# A nanobody against a HEAT repeat protein from Chloroflexota

The target is a HEAT repeat domain-containing protein from Chloroflexota, or possibly one domain of it, and the binder is a nanobody. All the structures and binding effects described here are predicted by computation, and none is measured.

Target sequence: MMTDNVNKLEYLLKQLNHVITSMRYSAARALGEYGDPAAIEPLLQTLKNDPVPAVRDAARIALLELGVDPTFAD

Starting nanobody: QVQLVESGGGLVQPGGSLRLSCAASGSIPHIRTMGWYRQAPGEQRESVASMFRGGLILYADSVKGRFTISRDNAKNTVALQMNSLKPEDTAVYYCHAFQRPGGRRNNYWGQGTQVTVSS

Co-folded model of the target and the binder:
């Protein structure tokens, strides 16, 4: 049985791969505010690989909110 | 508040090893991240290795396979074992801690310890 917190984290992680750019952007920002370290590795992938600069910037900001130096992406 | 004290720096020949240690005191239970950064003269401070709550460890690509971060919970210390040292590793190494008490983002830094790799 899933809780609201588990559903929210899983939902946001899924939205990092959404086809719509604004959904990926909003998901990255929300994951940083949510603060769960499970988002760190997915956000590093977004920072490294997302085709849209604004989404990469959102991932960078989210990583800083999680206490991660974004340069670890390399 | 968190206070960080580094030790273990020094002068070593290329290929040598050093072990850095960082002792943390203060609000230890709230620390989410501990790690090491370094800064060479004229360069920006860069991340080297970080250990996150939950057990995730990240290394900079330049040190993977040569450096190992570890923790001694009994002494509230984090250590950086540096093997196969190169002249490019020469820098001041800083201990870093991150915490989010009540959602705030607090970053703490030690005073730094010099590592010099030279023949």
């Amino acid at each position: 049985m899933m809780t609201d917190n588990v559903n929210k984290l899983e939902y946001l992680l899924k939205q990092l791969n959404h086809v719509i750019t604004s959904m990926r952007y909003s998901a990255a920002r929300a994951l940083g505010e949510y603060g769960d370290p499970a988002a760190i590795e997915p956000l590093l992938q977004t920072l490294k690989n997302d085709p849209v600069p604004a989404v990469r910037d959102a991932a960078r900001i989210a990583l800083l909110e999680l206490g991660v130096d974004p340069t670890f992406a390399d | 508040q968190v206070q960080l004290v580094e030790s273990g720096g020094g002068l070593v020949q290329p290929g040598g090893s050093l072990r850095l240690s960082c002792a943390a005191s203060g609000s230890i239970p709230h620390i989410r991240t501990m790690g090491w950064y370094r800064q060479a003269p004229g360069e920006q401070r860069e991340s080297v290795a970080s250990m996150f709550r939950g057990g995730l460890i990240l290394y900079a690509d330049s040190v993977k396979g040569r450096f190992t971060i570890s923790r001694d919970n009994a002494k509230n210390t984090v250590a950086l074992q540096m093997n196969s040292l190169k002249p490019e590793d020469t820098a001041v190494y800083y201990c870093h801690a991150f915490q989010r008490p009540g959602g705030r983002r607090n970053n703490y830094w030690g005073q730094g310890t010099q590592v010099t790799v030279s023949s």

Residues are numbered sequentially along each chain, without an antibody numbering scheme.

The starting design uses all three binding loops (CDRs) and part of its framework. In CDR2, Ser50, Phe52, Leu56 and Leu58 cover a largely hydrophobic target surface made of Ile40, Glu41, Leu44, Val68 and Phe72. In CDR3, Phe98, Arg100 and Arg105 meet the target's Glu65, Leu66 and Gly67, where a helix ends. Arg32 in CDR1 hydrogen-bonds to the backbone of target Gly35. From the framework, Tyr37 rests on the target's Asp69, while Ser47 hydrogen-bonds to Asp69 and Thr71.

Each mutant is made from, and compared with, the current lead, meaning the best design up to that point.

## The loops around the target's Glu65 and Ile40

Q: What happens with Met34Arg in CDR1 and Arg105Glu in CDR3?

A: The mutant ranks better and becomes the current lead. Binder position 34 has no steady contact before or after. Arg105 lies against the target's Glu65, whereas Glu105 only grazes Leu64 and Glu65. Elsewhere, binder Arg32 moves its hydrogen bond from the backbone of target Gly35 to that of Glu65, and Thr33 gains one to the backbone of Gly67. Binder Ser47 and Leu58 lose hold of Thr71 and Leu44, respectively. The benefit may come from this resettling, but neither change can be credited alone.

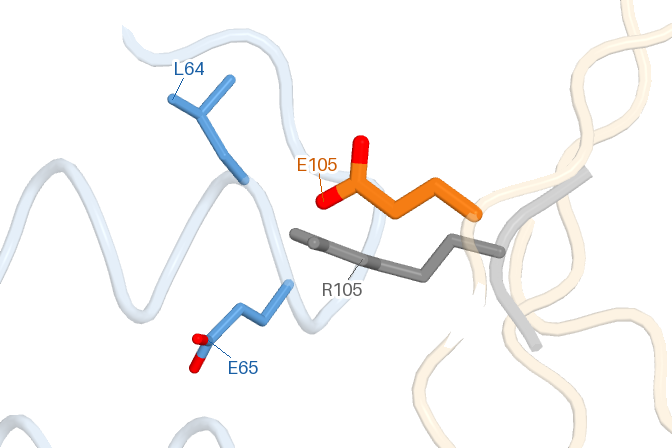
Arg105Glu beside Leu64 and Glu65, with the old side chain gray, the new one orange and target residues blue. Each close-up shows one of several predicted models, with close polar atoms joined by dashes; some don't hold up in repeat predictions, and the text doesn't count them.

Q: How does Phe52Ile in CDR2 fare with Arg100Tyr in CDR3?

A: Predicted affinity decreases sharply. In the current lead, Phe52 covers the target's Ile40 and Val68, and Arg100 forms salt bridges with its Glu33 and Glu65. The mutant gives up both an aromatic ring at 52 and a complementary charge at 100, and it has no reliable placement on the target.

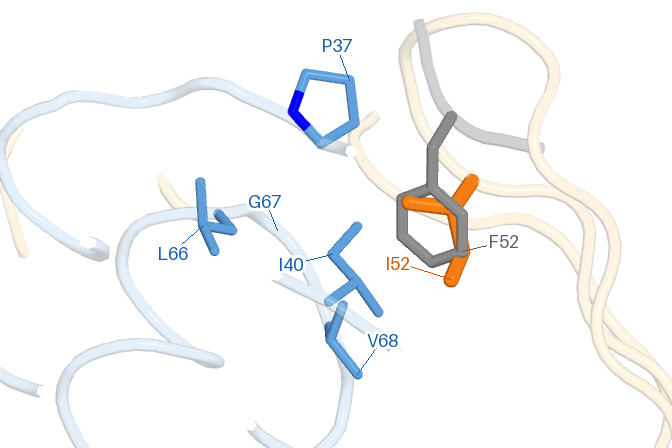
Phe52Ile near target Pro37, Ile40 and Val68.

Q: What about Arg32Lys together with Phe98Leu?

A: This mutant is expected to be a much weaker binder. Arg32 bonds to the backbone of target Glu65 and touches Leu66, while Phe98 lies on Glu65 and Gly67. Lysine keeps the charge with fewer hydrogen-bond donors, and leucine lacks a flat face. Either could matter, and the mutant's position is too uncertain to tell.

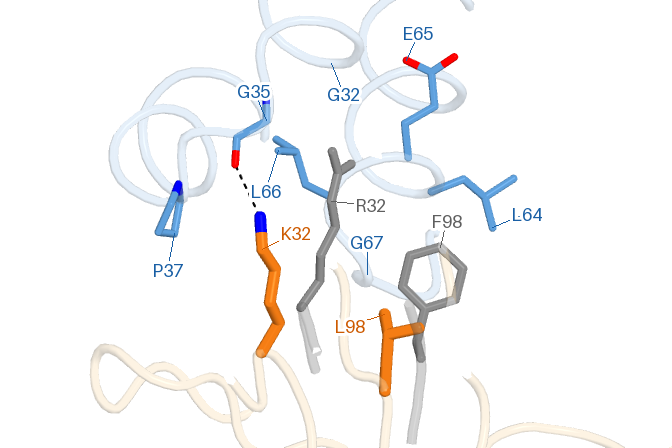
Arg32Lys and Phe98Leu near target Glu65, Leu66 and Gly67.

## CDR2 and the target's Phe72

Q: What does Leu58Arg do on its own?

A: The modelled interface deteriorates badly. Binder Leu58 rests against the target's Phe72, and with arginine no dependable binding arrangement emerges. A long, charged side chain probably suits this hydrophobic spot poorly.

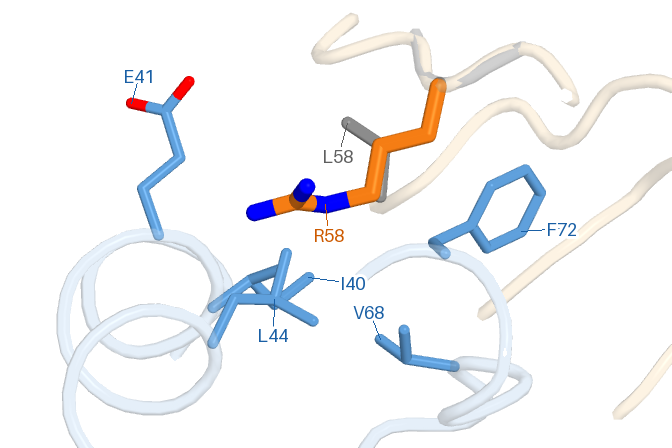
Leu58Arg, overlaid on the earlier pose, near target Glu41, Leu44 and Phe72.

## CDR3 and its partners in the other loops

Q: How does Arg100Tyr behave as a single change?

A: It ranks far worse, and the nanobody no longer docks convincingly. Neutral tyrosine cannot replace the salt bridges from Arg100 to the target's Glu33 and Glu65, which suggests that the current lead's way of sitting depends on them.

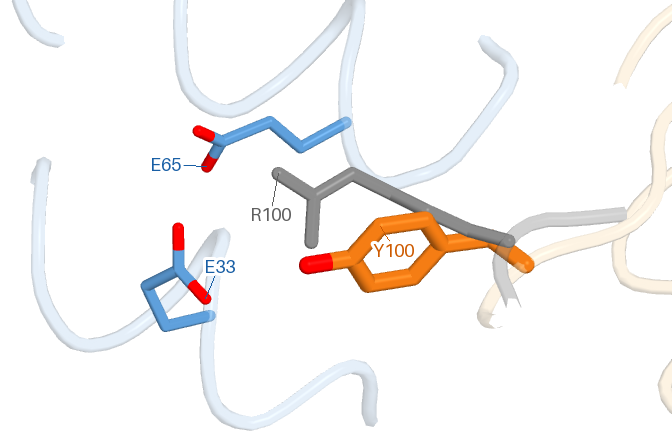
Arg100Tyr, overlaid on the earlier pose, with target Glu33 and Glu65.

Q: What if Phe98Leu is paired with Asn107His?

A: Predicted affinity decreases greatly, with no trustworthy complex to inspect. Binder Asn107 has no steady target contact, so suspicion falls on losing the Phe98 ring from the target's Glu65 and Gly67. Both mutants carrying Leu98 fare poorly, though neither tests it alone.

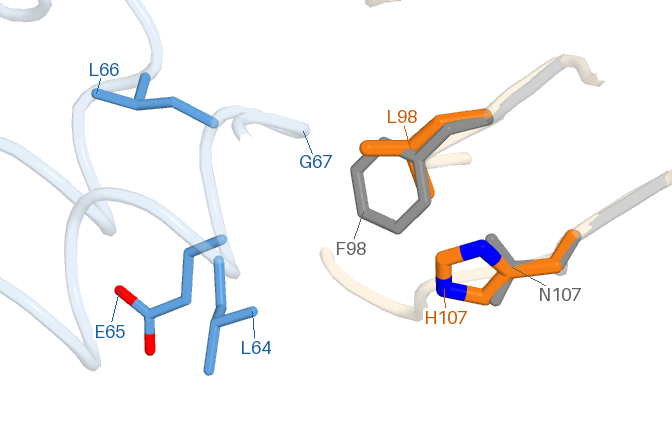
Phe98Leu and Asn107His, overlaid on the earlier pose, near target Glu65 and Gly67.

Q: What comes of combining Arg32Lys and Arg100Tyr?

A: The pair ranks far worse. It replaces both arginines that hold the target's Glu65, one by its backbone and one by its side chain, and leaves the binding geometry unresolved. Lys32 evidently does not make up for Tyr100 here.

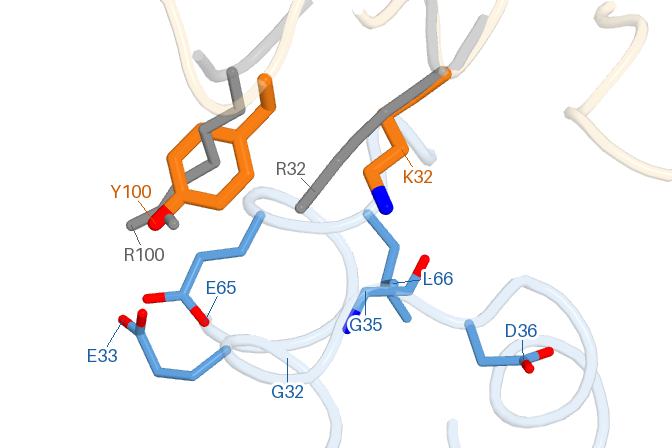
Arg32Lys and Arg100Tyr, overlaid on the earlier pose, near target Glu33, Glu65 and Leu66.

Q: And Arg32Lys and Arg100Tyr with Ser50Gly in CDR2?

A: The modelled interface improves, and all three changes enter the current lead. The nanobody shifts on the target. Lys32 has no steady contact, Tyr100 lies on the target's Leu64 and Glu65 in place of the salt bridges, and Gly50 only brushes Phe72, which Ser50 pressed against. Binder Ser47 now hydrogen-bonds to the Phe72 backbone, Phe52 trades Ile40 for Phe72, and Leu58 reaches Glu41. Some packing on the target's Gly67 and Asp69 is lost.

Only Ser50Gly separates this mutant from the previous one, so it makes the difference in this combination. Removing the serine side chain plausibly lets Phe72 settle among the surrounding binder residues, giving a fit that can do without Arg100.

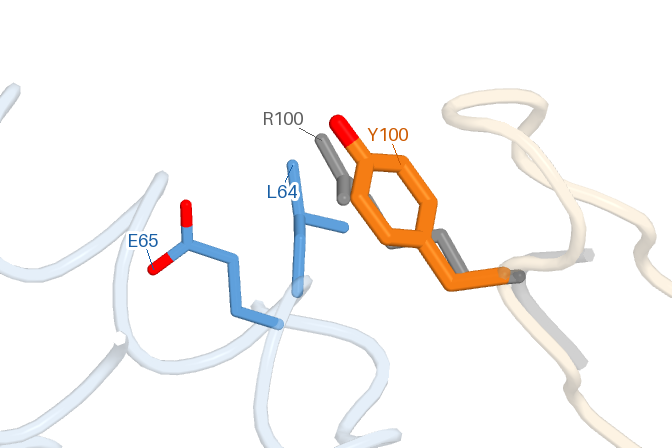
Arg100Tyr beside target Leu64 and Glu65, with the old binder overlaid on the new pose.

## The target's Leu64 to Asp69 stretch

Q: What is the effect of His96Lys in CDR3?

A: The mutant is expected to be a weaker binder. His96 both hydrogen-bonds to and packs against the target's Asp69. Lys96 makes a salt bridge there and a hydrogen bond to Thr71, and binder Tyr37 also bonds to Asp69. However, binder Arg53 loses its bond to the Gly35 backbone, Leu58 leaves Glu41, and Phe98 leaves Gly67. The new charge pair seems not to repay the disturbance across the interface.

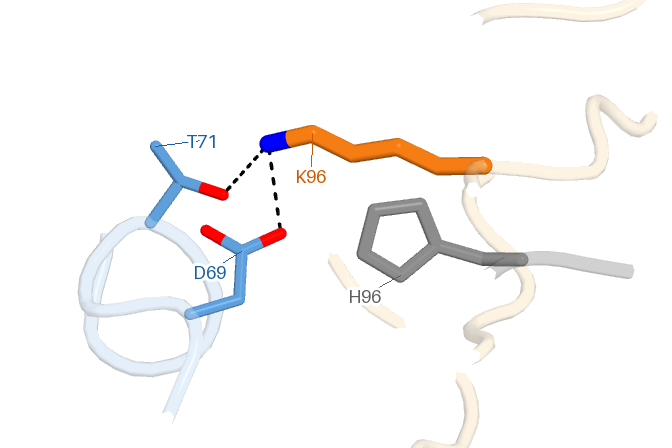
His96Lys with target Asp69 and Thr71.

Q: How do Arg53Trp, Phe98Tyr and Glu105Met fare together?

A: Predicted affinity decreases steeply, and no clear pose remains. In the current lead, Arg53 in CDR2 bonds to the backbone of target Gly35 and Leu66, Phe98 spans Leu64, Gly67, Val68 and Asp69, and Glu105 touches Leu64. Tryptophan is unlikely to reproduce arginine's bonds, and a hydroxyl may crowd position 98, but the effects cannot be separated.

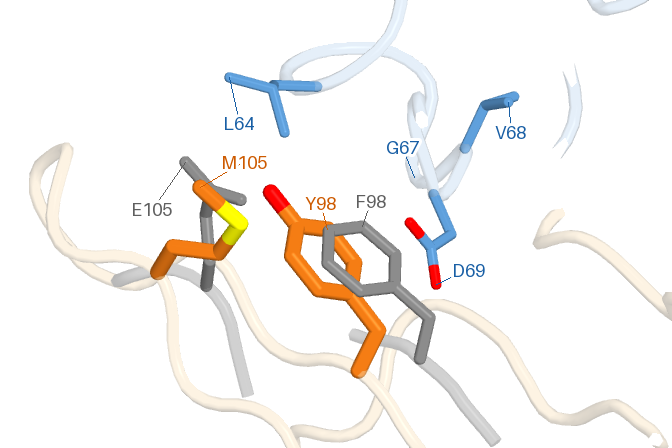
Phe98Tyr and Glu105Met near target Leu64, Gly67, Val68 and Asp69.

Q: What about Leu56Val in CDR2 with Phe98Tyr and Glu105Gln?

A: This combination ranks far worse and cannot be placed with confidence. It shortens the side chain touching the target's Ile40, removes a charge beside Leu64, and again adds a hydroxyl to the closely surrounded ring at 98. Tyr98 is shared with the previous mutant, but so is the loss of Glu105, so the cause stays open.

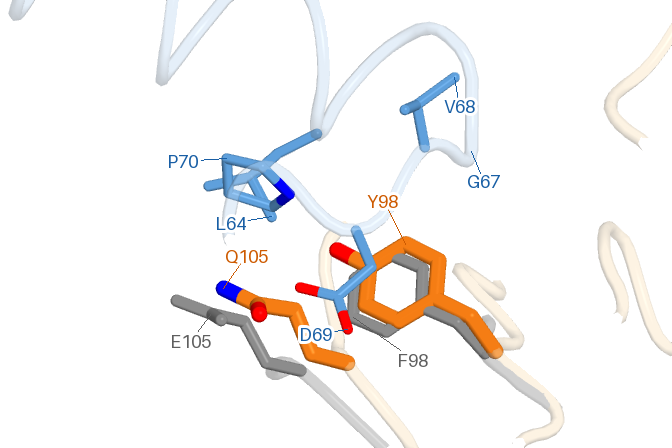
Phe98Tyr and Glu105Gln near target Leu64 and the Gly67 to Pro70 loop.

Q: What follows from Arg53Thr plus Phe98Val?

A: The modelled interface deteriorates severely, leaving no credible contacts to read. Both replacements are short and branched. Threonine probably cannot reach the backbone of target Gly35 and Leu66 as Arg53 does, and valine offers much less surface than Phe98 to the stretch from Leu64 to Asp69.

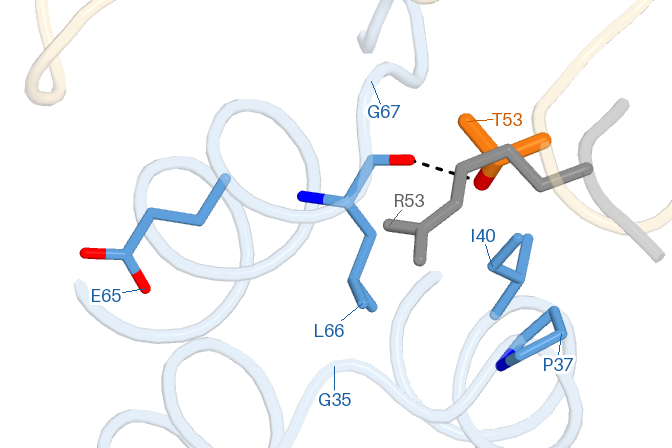
Arg53Thr near target Gly35, Pro37 and Leu66.

## The surface around the target's Val68 and Phe72

Q: How does Phe52Leu with Glu105Asn compare?

A: A much weaker binder is expected, with no settled position on the target. Phe52 now lies against the target's Val68 and Phe72, and leucine keeps the hydrophobicity without the ring-to-ring contact. Shortening and neutralizing Glu105, next to target Leu64, may also contribute.

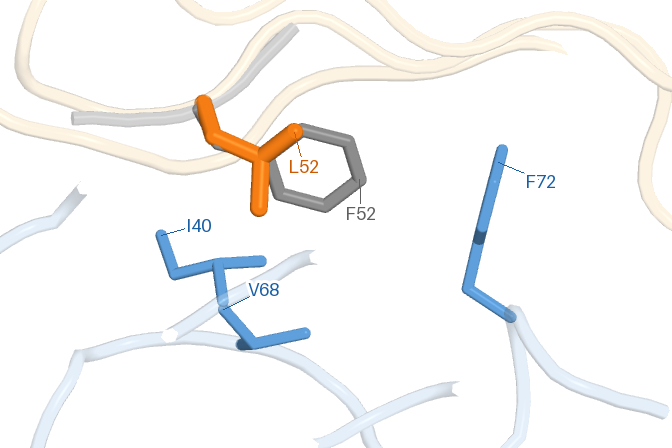
Phe52Leu, overlaid on the earlier pose, with target Ile40, Val68 and Phe72.

Q: What happens when Phe52Val, Gly54Ser and Tyr100Phe come together?

A: The mutant ranks far worse, and its docking is unreliable. Valine would cover less of the target's Val68 and Phe72. Serine adds a side chain where Gly54 just skims target Pro37, and phenylalanine drops the hydroxyl from the ring lying on Leu64 and Glu65. The lost bulk at 52 is a plausible cause, though it is not isolated.

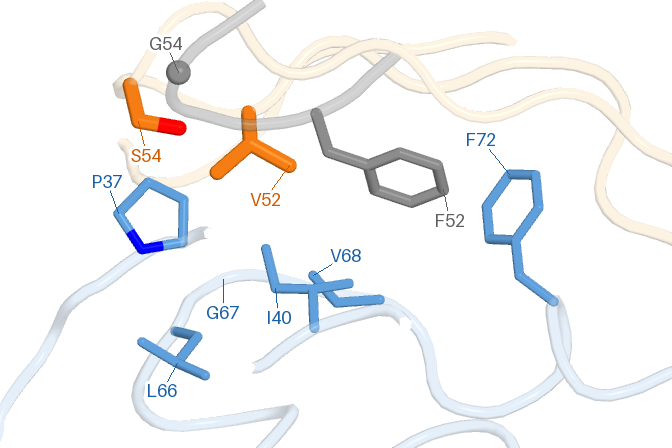
Phe52Val and Gly54Ser near target Pro37, Ile40, Val68 and Phe72.

Q: What does Gly50Lys do by itself?

A: Predicted affinity decreases drastically, and no convincing complex forms in the model. Gly50 makes only glancing contact with the target's Phe72, yet that does not mean there is room to spare. Lysine probably fills space that the ring needs, consistent with the earlier benefit of removing serine.

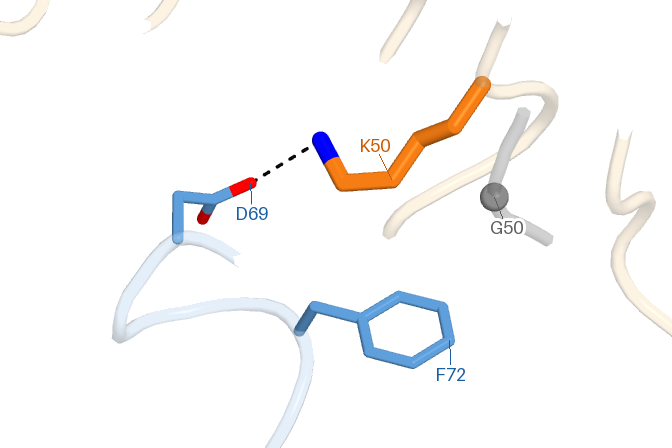
Gly50Lys with target Asp69 and Phe72.

Q: What is the result of Phe52Tyr with Tyr100Arg?

A: The modelled interface deteriorates markedly, to the point that its geometry is uncertain. Tyr52 brings a polar hydroxyl toward the target's hydrophobic Val68 and Phe72. Arg100 gives up the ring on Leu64 and Glu65, and its former salt bridges may be unavailable in the shifted arrangement. Either change could be responsible.

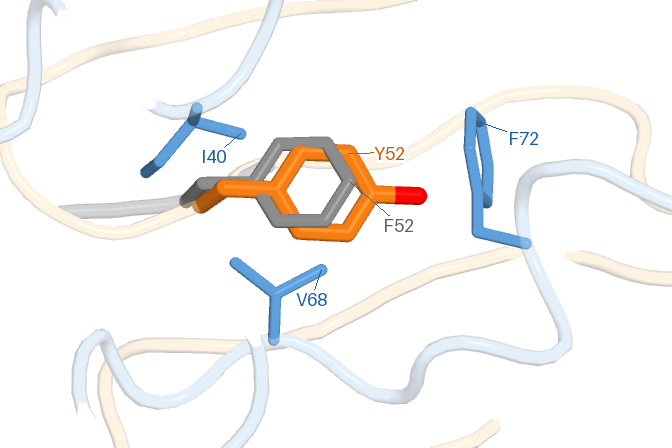
Phe52Tyr, overlaid on the earlier pose, with target Ile40, Val68 and Phe72.

## Contacts at the target's Asp69, Glu41 and Ile40

Q: How does His96Leu fare alone?

A: It is expected to be a far weaker binder and lacks a well-defined pose. Leucine cannot hydrogen-bond to the target's Asp69 as His96 does. Since lysine keeps a polar partner there and costs less, this position seems to need a hydrogen-bond donor, with histidine fitting best of the three.

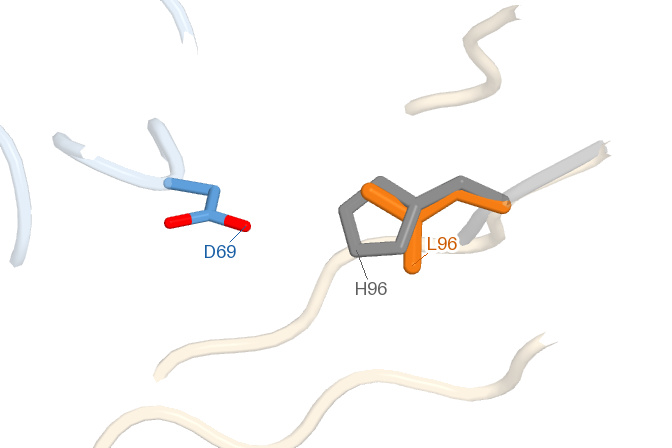
His96Leu, overlaid on the earlier pose, beside target Asp69.

Q: What about Phe52Leu alongside Leu58Trp?

A: The pair ranks far worse, with no reliable fit to the target. Phe52 and Leu58 both touch the target's Phe72, and they also contact Val68 and Glu41, respectively. Shrinking one and enlarging the other presumably spoils the shape around that ring, although both residues remain hydrophobic.

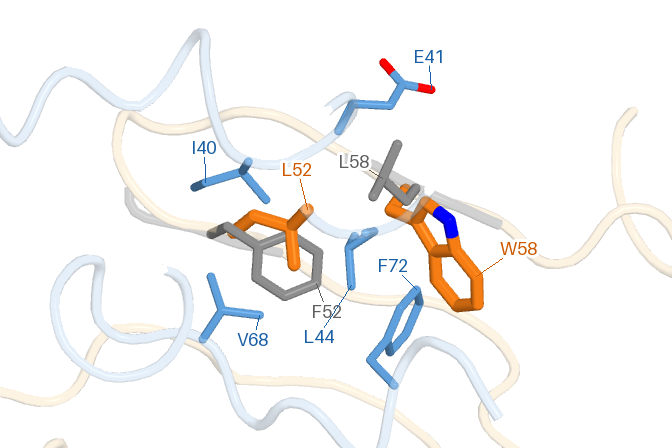
Phe52Leu and Leu58Trp, overlaid on the earlier pose, near target Glu41, Val68 and Phe72.

Q: What does Leu56Val do as a single change?

A: Predicted affinity increases, and the mutant becomes the current lead. Leu56 touches the target's Ile40, whereas Val56 contacts both Ile40 and Pro37, even as binder Tyr100 loses its packing on Glu65. The compact side chain may nestle better against this helix. The result also points to Phe98Tyr, Glu105Gln or both as the trouble in the earlier mutant containing Val56.

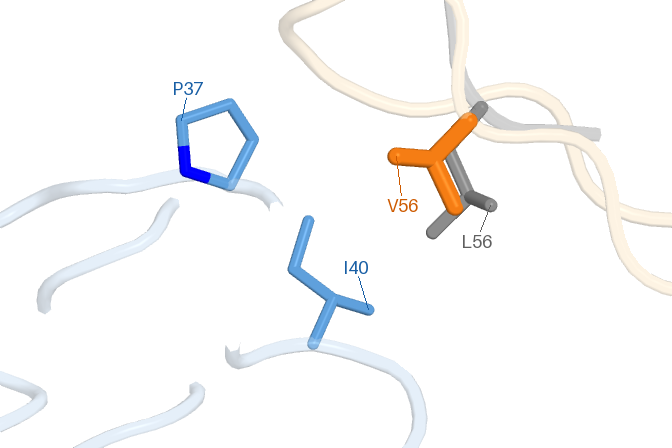
Leu56Val with target Pro37 and Ile40.

## The whole interface

The best design overall is this last mutant, which carries Arg32Lys, Met34Arg, Ser50Gly, Leu56Val, Arg100Tyr and Arg105Glu. It ranks far better than the start, and its predicted interface is moderately confident.

Final nanobody: QVQLVESGGGLVQPGGSLRLSCAASGSIPHIKTRGWYRQAPGEQRESVAGMFRGGVILYADSVKGRFTISRDNAKNTVALQMNSLKPEDTAVYYCHAFQYPGGRENNYWGQGTQVTVSS

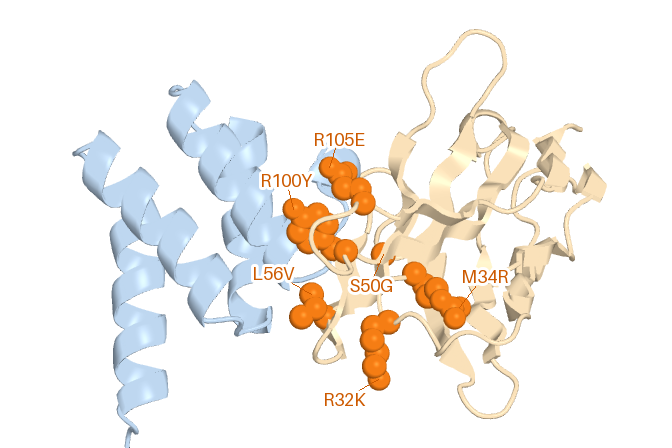
The final complex, with the target pale blue, the binder pale orange and the side chains that differ from the start as orange spheres.

The predictions favor a close hydrophobic fit around the target's Phe72, supplied by binder Tyr37, Phe52 and Leu58, with Ser47 bonding to its backbone and Gly50 apparently leaving room. They also favor compact Val56 against the target's Pro37 and Ile40. The rings of Phe52, over Ile40 and Val68, and Phe98, over Leu64 and Gly67 to Asp69, appear worth keeping. Every mutant replacing either ranks far worse, though always with other changes present.

The favored polar contacts are binder His96 to target Asp69, Arg53 to the Gly35 backbone and Thr33 to the Gly67 backbone. Binder Glu105 forms a salt bridge with target Arg60 and touches Leu64, although it also sits near the like charge of Asp69. Position 100 depends on context: arginine is preferred in the earlier arrangement, while tyrosine on Leu64 works alongside Gly50 and Lys32.

The predictions argue against long, charged side chains at binder positions 50 and 58, against a nonpolar residue at 96, and against adding a salt bridge at the expense of the surrounding fit.